Scientist: The target is a glutamyl aminopeptidase-like protein from Ctenocephalides felis, possibly just one domain of it: YTDLAWLEENVRGQDYFKCMSSISANPLSTDATWKYVQDNWQKMIDRFGLGERNLGRLIPSVTDRFTTEDRLKEMIDFFAKFPEAGAGAAARKQALETVSNNIKWLKVNKTLLQNG

The starting binder is an antibody Fv: VH: QVQLTESGPGLVAPSQSLSITCTVSGFSLTRRQVHWVRQPPGKGLEWLVVIWGDGEEAYNSALKSRLSISKDNSKSQVFLKMNSLQTDDTAMYYCARLGGEAYWGQGTTLTVSS VL: DIELTQSPATLSVTPGDSVSLSCRASQSIGDDLHWYQQKSHESPRLLIKYADELESGIPSRFSGSGSGTDFTLSINSVETEDFGMYFCQQNDDKGSTFGGGTKLEIK

Here is the predicted structure of the unmutated complex.
Amino acid sequence: YTDLAWLEENVRGQDYFKCMSSISANPLSTDATWKYVQDNWQKMIDRFGLGERNLGRLIPSVTDRFTTEDRLKEMIDFFAKFPEAGAGAAARKQALETVSNNIKWLKVNKTLLQNG
Amino acid sequence: QVQLTESGPGLVAPSQSLSITCTVSGFSLTRRQVHWVRQPPGKGLEWLVVIWGDGEEAYNSALKSRLSISKDNSKSQVFLKMNSLQTDDTAMYYCARLGGEAYWGQGTTLTVSS
Amino acid sequence: DIELTQSPATLSVTPGDSVSLSCRASQSIGDDLHWYQQKSHESPRLLIKYADELESGIPSRFSGSGSGTDFTLSINSVETEDFGMYFCQQNDDKGSTFGGGTKLEIK
Repeated sequence: YTDLAWLEENVRGQDYFKCMSSISANPLSTDATWKYVQDNWQKMIDRFGLGERNLGRLIPSVTDRFTTEDRLKEMIDFFAKFPEAGAGAAARKQALETVSNNIKWLKVNKTLLQNG
Repeated sequence: QVQLTESGPGLVAPSQSLSITCTVSGFSLTRRQVHWVRQPPGKGLEWLVVIWGDGEEAYNSALKSRLSISKDNSKSQVFLKMNSLQTDDTAMYYCARLGGEAYWGQGTTLTVSS
Repeated sequence: DIELTQSPATLSVTPGDSVSLSCRASQSIGDDLHWYQQKSHESPRLLIKYADELESGIPSRFSGSGSGTDFTLSINSVETEDFGMYFCQQNDDKGSTFGGGTKLEIK
């Protein structure tokens, strides 16, 4: 939260989302970034507009590496709370499908590793 | 239907204060920003101030000492106050949603004259 | 504060001409740049959002391009209804700025 709060106070719009995307690429900060996005989404769309492309890209930049059912449920709940989120309905569907596919891939590969 | 409607005094003497109201419908002030923008006769648009859904505010730095904004979320009203009016504050005053949005009020004219 | 500089101040053209209007930002604003048209005695009308996205209901002869600091509004084959003022605008977490405007007028 401290690094994210510093970004909010000190970095203007476009660079803010670039920095958040870079922070979320680090596995150690992905969970904090996802929590920040969920907690602050209404503020971000209010400040930058619903159609801002970098804001739409932010969600998959945080969520595309998720591999658990718990995270998938959080995404479903987030899109139910904010049905306008992301770059549109197709992008929301794609984000959910990406995580669903990650979960399926992990199950297949975990089974192969256990049997091999 | 998103609508914004301005109402104000029309004519004000120099050195007095402006108070104008934007009444909104079709959206919640707790979820969306509202801006004030003015346009002097024959001139361009000048952004004045914003109040966001969470109540935070930002001001045109050149006018900040004379401006204040507030709102009543339950009445769907946003209020603009400007102190120490001069004749060059004569303009059309609009409330609007900006940032890739197309919602403007019709404007209200303020004339600052003796 | 961010400044937006529009040029030229006035464009005089004949219907059928194609034109380009310029907007330059004092610092990078990415693609957070919007174009408005304003005809006499009317509120501004959104044409282009986020540099290059055509607003619903706006004719396809309008297009936008640019990112960072340099932005362009293009009108392919100007029609008589297009004469008026054009403003660029940016919006972020610190507020908003309008450019000074370009007047498109009949030659």

Where do they meet?

Colleague: The site spans target helix residues Q14, Q42, K43, D46, R47, F48 and R53, with loops around R12 and E52. The heavy chain, HC, faces Q42, D46 and R47, while the light chain, LC, covers R12 and the stretch from R47 to R53. Numbering is sequential along each chain, and residues without a chain label are the target's. All structures and binding effects here are computed, not measured. Each candidate is built on and compared with the best design so far, the template.

Scientist: What does HC A102P do?

Colleague: The predicted effect is strongly negative. HC A102 in CDR-H3 has no stable target contact, so contacts don't explain why the candidate cannot be placed reliably. Proline may distort the loop.

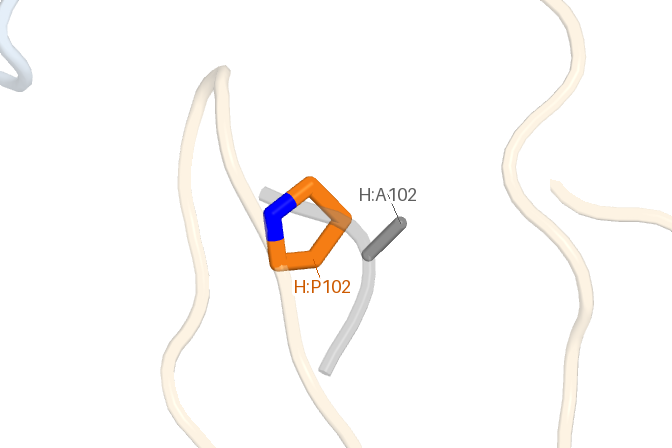
HC A102P overlaid on the template pose, with no target residue close enough to draw; close-ups show old side chains in gray, new ones in orange and target residues in blue. In every panel, a dashed line is a polar contact in that particular model; the text counts only contacts that most of the models share.

Scientist: And HC R31T+W52K with LC N91Q?

Colleague: That is a far poorer predicted binder, with no dependable pose. In the template, HC R31 hydrogen-bonds to Q42, HC W52 lies against D46 and R47, and LC N91 grazes R47. Trading an aromatic ring for a positive charge beside R47 could hurt, but the edits aren't separated.

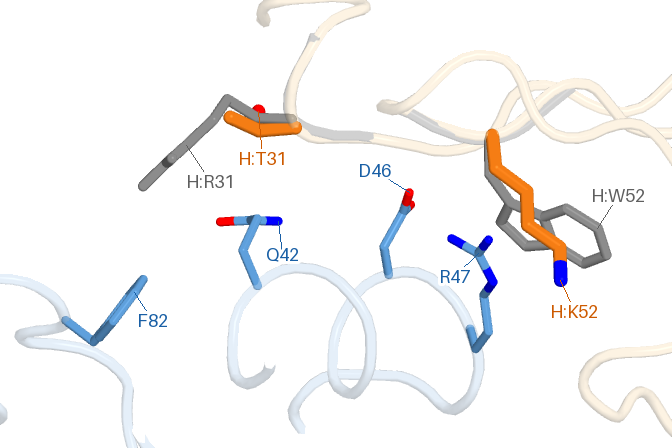
HC R31T+W52K on the template pose, with target Q42, D46, R47 and F82.

Scientist: How about HC G53L with LC G30F+Y50V?

Colleague: The predicted effect is heavily negative, and placement becomes uncertain. HC G53 bonds to D46 through its backbone, and LC G30 brushes Q14. LC Y50 in CDR-L2 covers G51 and E52 and hydrogen-bonds to the F48 backbone. Valine lacks its ring and hydroxyl, which is one possible cause.

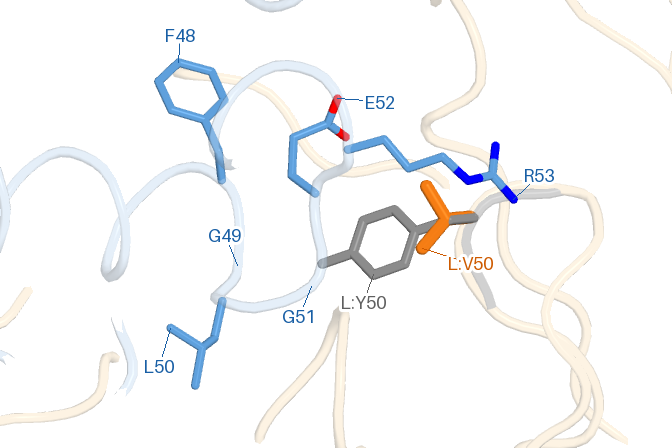
LC Y50V on the template pose, with target F48 through R53.

Scientist: What about HC R31K with LC K94E?

Colleague: Predicted binding is much poorer, without a clear pose. Lysine keeps the charge of HC R31 but changes the group meeting Q42. LC K94 rests against R12, so glutamate might seem a natural partner there, yet this pair shows no benefit.

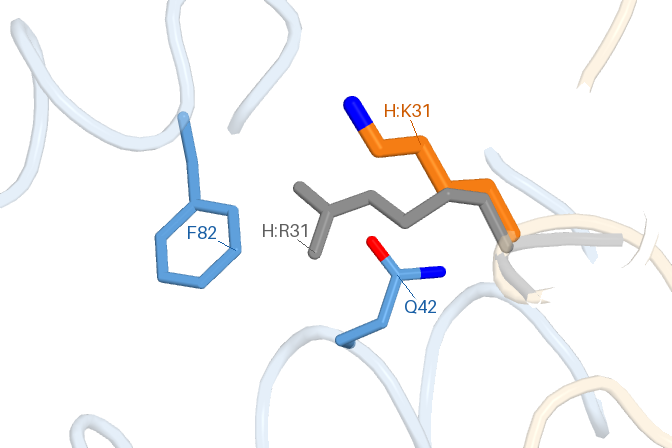
HC R31K on the template pose, with target Q42 and F82.

Scientist: And LC I29F+Y50D+D92S?

Colleague: It is a much poorer predicted binder, and no reliable arrangement emerges. LC I29 only skims Q14, but the other edits remove the LC Y50 ring and the salt bridge from LC D92 to R12. Either loss could matter.

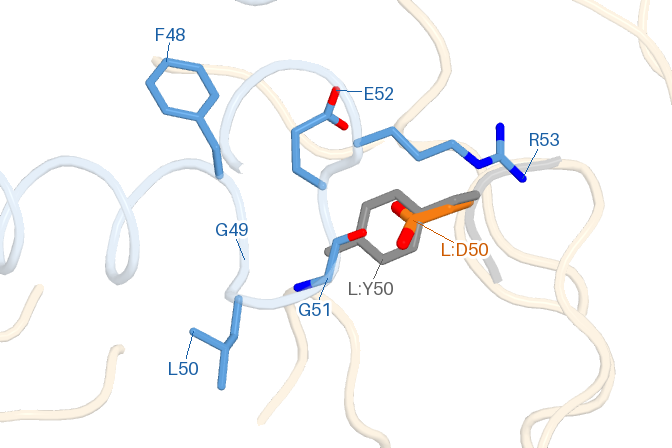
LC Y50D on the template pose, with target F48 through R53.

Scientist: What happens with HC G53F and LC D32Q?

Colleague: The predicted effect is negative. Phenylalanine adds bulk near D46, and glutamine removes a negative charge beside E52. That sounds like relief from repulsion, but the pose is too uncertain to show new contacts.

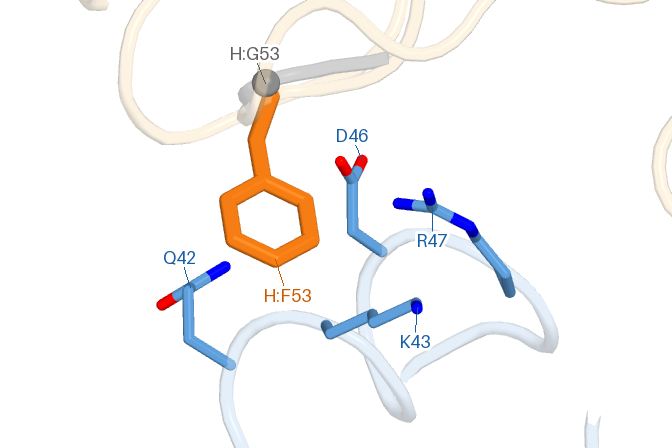
HC G53F on the template pose, with target Q42, K43, D46 and R47.

Scientist: How does HC R31K+G53A with LC K94D fare?

Colleague: Far worse in the predictions, with no settled placement. The edits alter residues touching Q42, D46 and R12. An acid at LC 94 again accompanies a large drop, though both times alongside HC R31K.

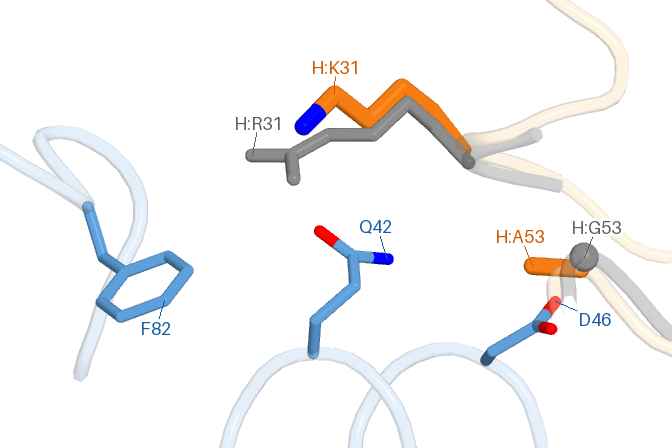
HC R31K+G53A on the template pose, with target Q42, D46 and F82.

Scientist: And LC G30A+D93S?

Colleague: The predicted effect is strongly negative, and the pose is unreliable. LC D93 in CDR-L3 nestles against R47 and F48. Serine may fill that space less well, or alanine may restrict CDR-L1 where LC G30 passes Q14.

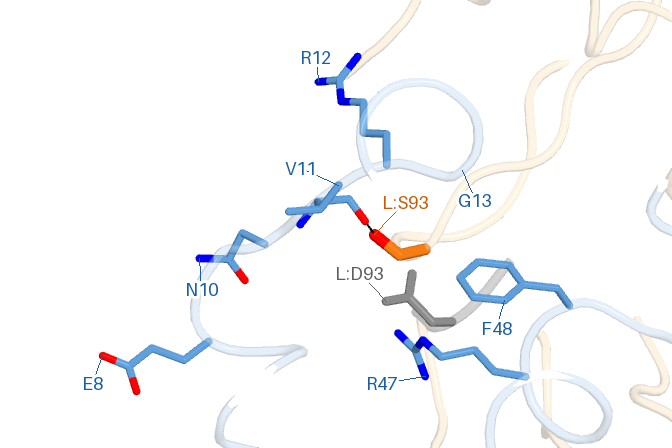
LC D93S, with target E8, N10 through G13, R47 and F48.

Scientist: What does LC D32Q do alone?

Colleague: It gives a poorer predicted binder, again without a trustworthy pose. Removing this one charge near E52 is apparently not enough to help.

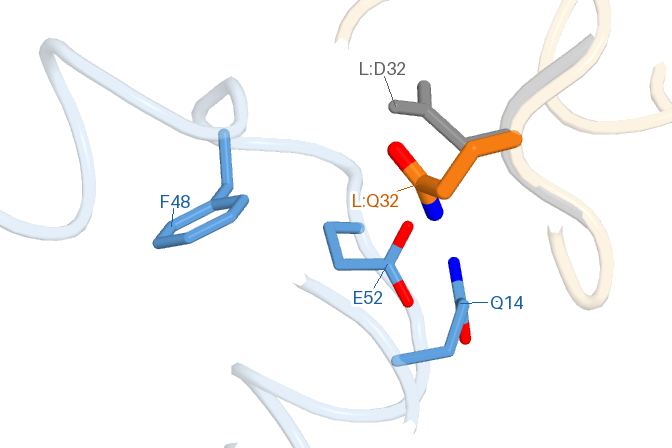
LC D32Q on the template pose, with target Q14, F48 and E52.

Scientist: And HC G53F with LC D31L+D32Q?

Colleague: The predicted effect is positive, and this becomes the template. HC F53 keeps the backbone bond to D46 and lays its ring against Q42, K43 and D46. LC L31 trades a salt bridge with R53 for packing against it, while LC Q32 meets Q14 and bonds to the F48 backbone. HC R31 keeps only its backbone bond to Q42.

LC D31L is the sole difference from the earlier HC G53F and LC D32Q pair, so it tips the balance in this background. Both LC aspartates sat near E52, and removing them together may relieve that repulsion.

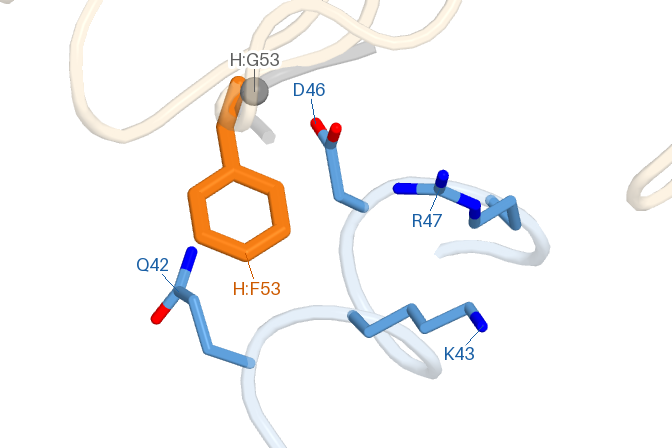
HC G53F, with target Q42, K43, D46 and R47.

Scientist: How about LC I29R+Y50F+D92P?

Colleague: That is a far poorer predicted binder, with no convincing pose. Phenylalanine lacks the hydroxyl that LC Y50 offers the target backbone, proline cannot form the salt bridge to R12, and arginine adds bulk and charge near Q14. Their separate costs are unknown.

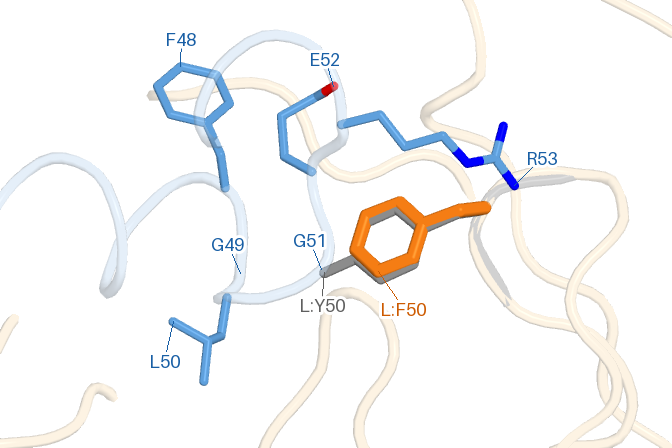
LC Y50F on the template pose, with target F48 through R53.

Scientist: What about HC R31K+G99N?

Colleague: It is a better predicted binder, so both edits enter the template. HC K31 preserves the backbone bond to Q42. HC G99 hardly reached G49, whereas asparagine leans on R47 and hydrogen-bonds to its backbone. LC D93 gains a bond to the G13 backbone, while LC N91 loses one to R47 and LC D92 leaves F48. The added amide is a plausible cause, though neither edit appears alone.

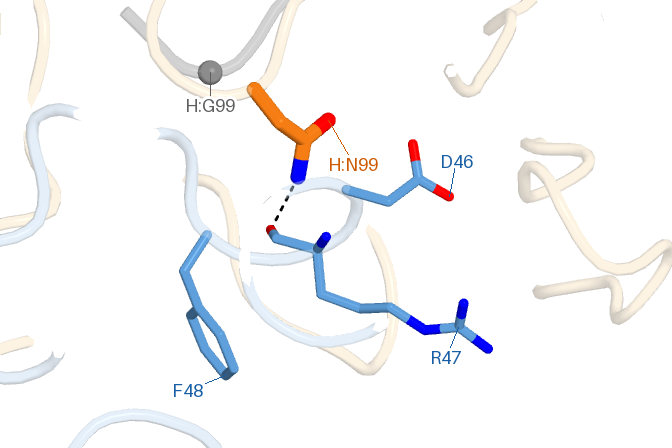
HC G99N, with target D46, R47 and F48.

Scientist: And LC D92S by itself?

Colleague: The predicted effect is sharply negative, leaving the placement in doubt. Aspartate both packs against R12 and pairs with its charge. Serine is shorter and neutral, so this single edit suggests that the salt bridge is an anchor.

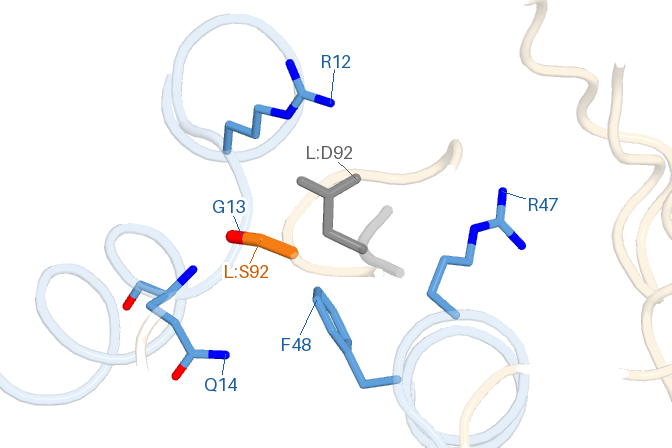
LC D92S on the template pose, with target R12, G13, Q14, R47 and F48.

Scientist: What comes of HC Q33H with LC K94Q?

Colleague: A much poorer predicted binder, which cannot be positioned reliably. HC Q33 bonds to D46 through its backbone, and LC K94 lies along R12. Histidine might crowd the first spot, or glutamine might fit the second less well.

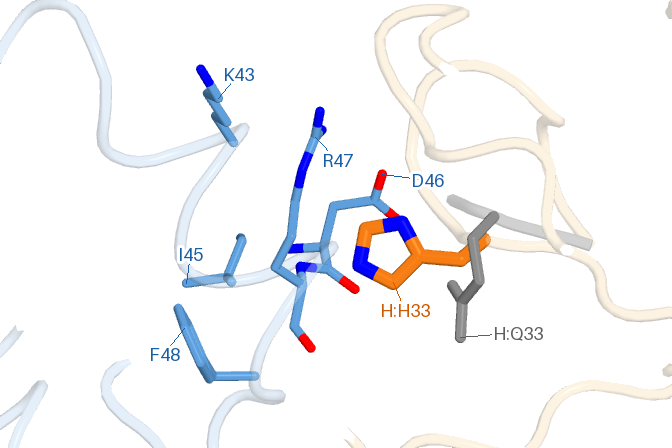
HC Q33H on the template pose, with target K43 and I45 through F48.

Scientist: And HC R32F?

Colleague: The predicted effect is strongly negative, with no firm pose. HC R32 in CDR-H1 forms a salt bridge with E84. Phenylalanine cannot, which probably costs another anchor.

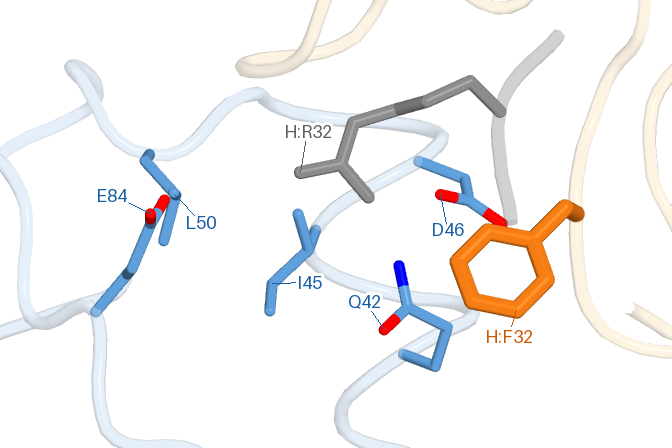
HC R32F, with target Q42, I45, D46, L50 and E84.

Scientist: How about LC I29R+E53R?

Colleague: It is a far poorer predicted binder. The pose shifts, and LC R29 makes no lasting contact. LC E53 paired with target R53, but its replacement sits against P83, near the like charge of target R92. The heavy chain gains some packing yet loses the E84 salt bridge and backbone bonds to Q42 and D46. Charge reversal plausibly drives the shift, though it isn't isolated.

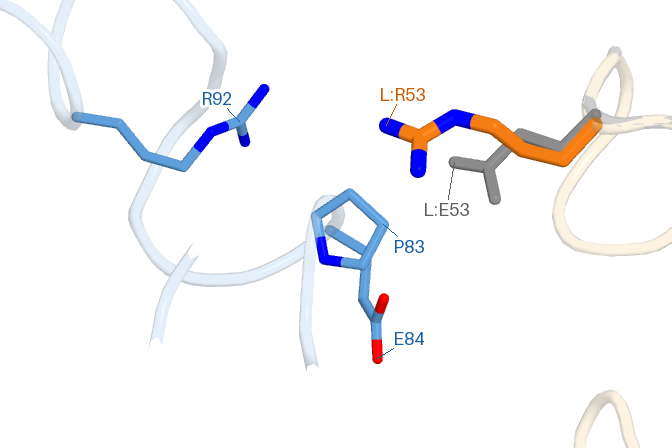
LC E53R with the earlier binder laid onto the new pose, showing target P83, E84 and R92.

Scientist: What does LC N91L do?

Colleague: The predicted effect is positive, and the edit joins the template. Neither residue holds a steady target contact here, so the benefit is presumably indirect, perhaps through packing within the antibody. HC K31 now rests on Q42, HC R32 meets I45, and HC Q33 bonds to the D46 backbone. Meanwhile, LC L31 leaves R53, and LC Q32 and Y50 lose their bonds to F48.

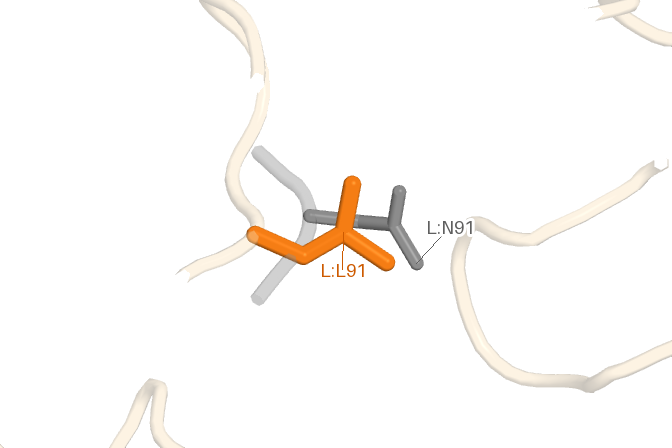
LC N91L, with no target residue close enough to draw.

Scientist: Which design is best overall?

Colleague: The one carrying HC R31K+G53F+G99N and LC D31L+D32Q+N91L. It is a far better predicted binder than the start, though its modelled interface is only moderately certain. Its sequence is: VH: QVQLTESGPGLVAPSQSLSITCTVSGFSLTKRQVHWVRQPPGKGLEWLVVIWFDGEEAYNSALKSRLSISKDNSKSQVFLKMNSLQTDDTAMYYCARLNGEAYWGQGTTLTVSS VL: DIELTQSPATLSVTPGDSVSLSCRASQSIGLQLHWYQQKSHESPRLLIKYADELESGIPSRFSGSGSGTDFTLSINSVETEDFGMYFCQQLDDKGSTFGGGTKLEIK

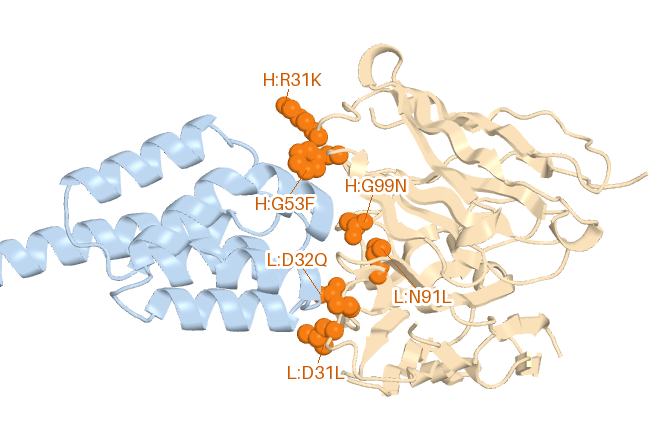
The whole final complex, with the target pale blue, the binder pale orange and side chains that differ from the start as orange spheres.

Scientist: So what does this target want from a binder?

Colleague: The predictions favor charge partners around the site: aspartate at LC 92 for R12 and arginine at HC 32 for E84, both supported by single edits, along with LC E53 for target R53 and HC D54 for R47. Along the helix from Q42 to F48, they favor aromatic packing from HC W52 and F53 and amide hydrogen bonds from HC Q33 and N99. Near E52, they favor the LC Y50 ring and neutral residues at LC 31 and 32 together, with LC Q32 ending up bonded to E52. Leucine suits LC 91, apparently indirectly.

They argue against removing those salt bridges or putting proline at HC 102. Replacing LC Y50, D93 or K94 also looks unfavorable, although that evidence comes only from combined edits.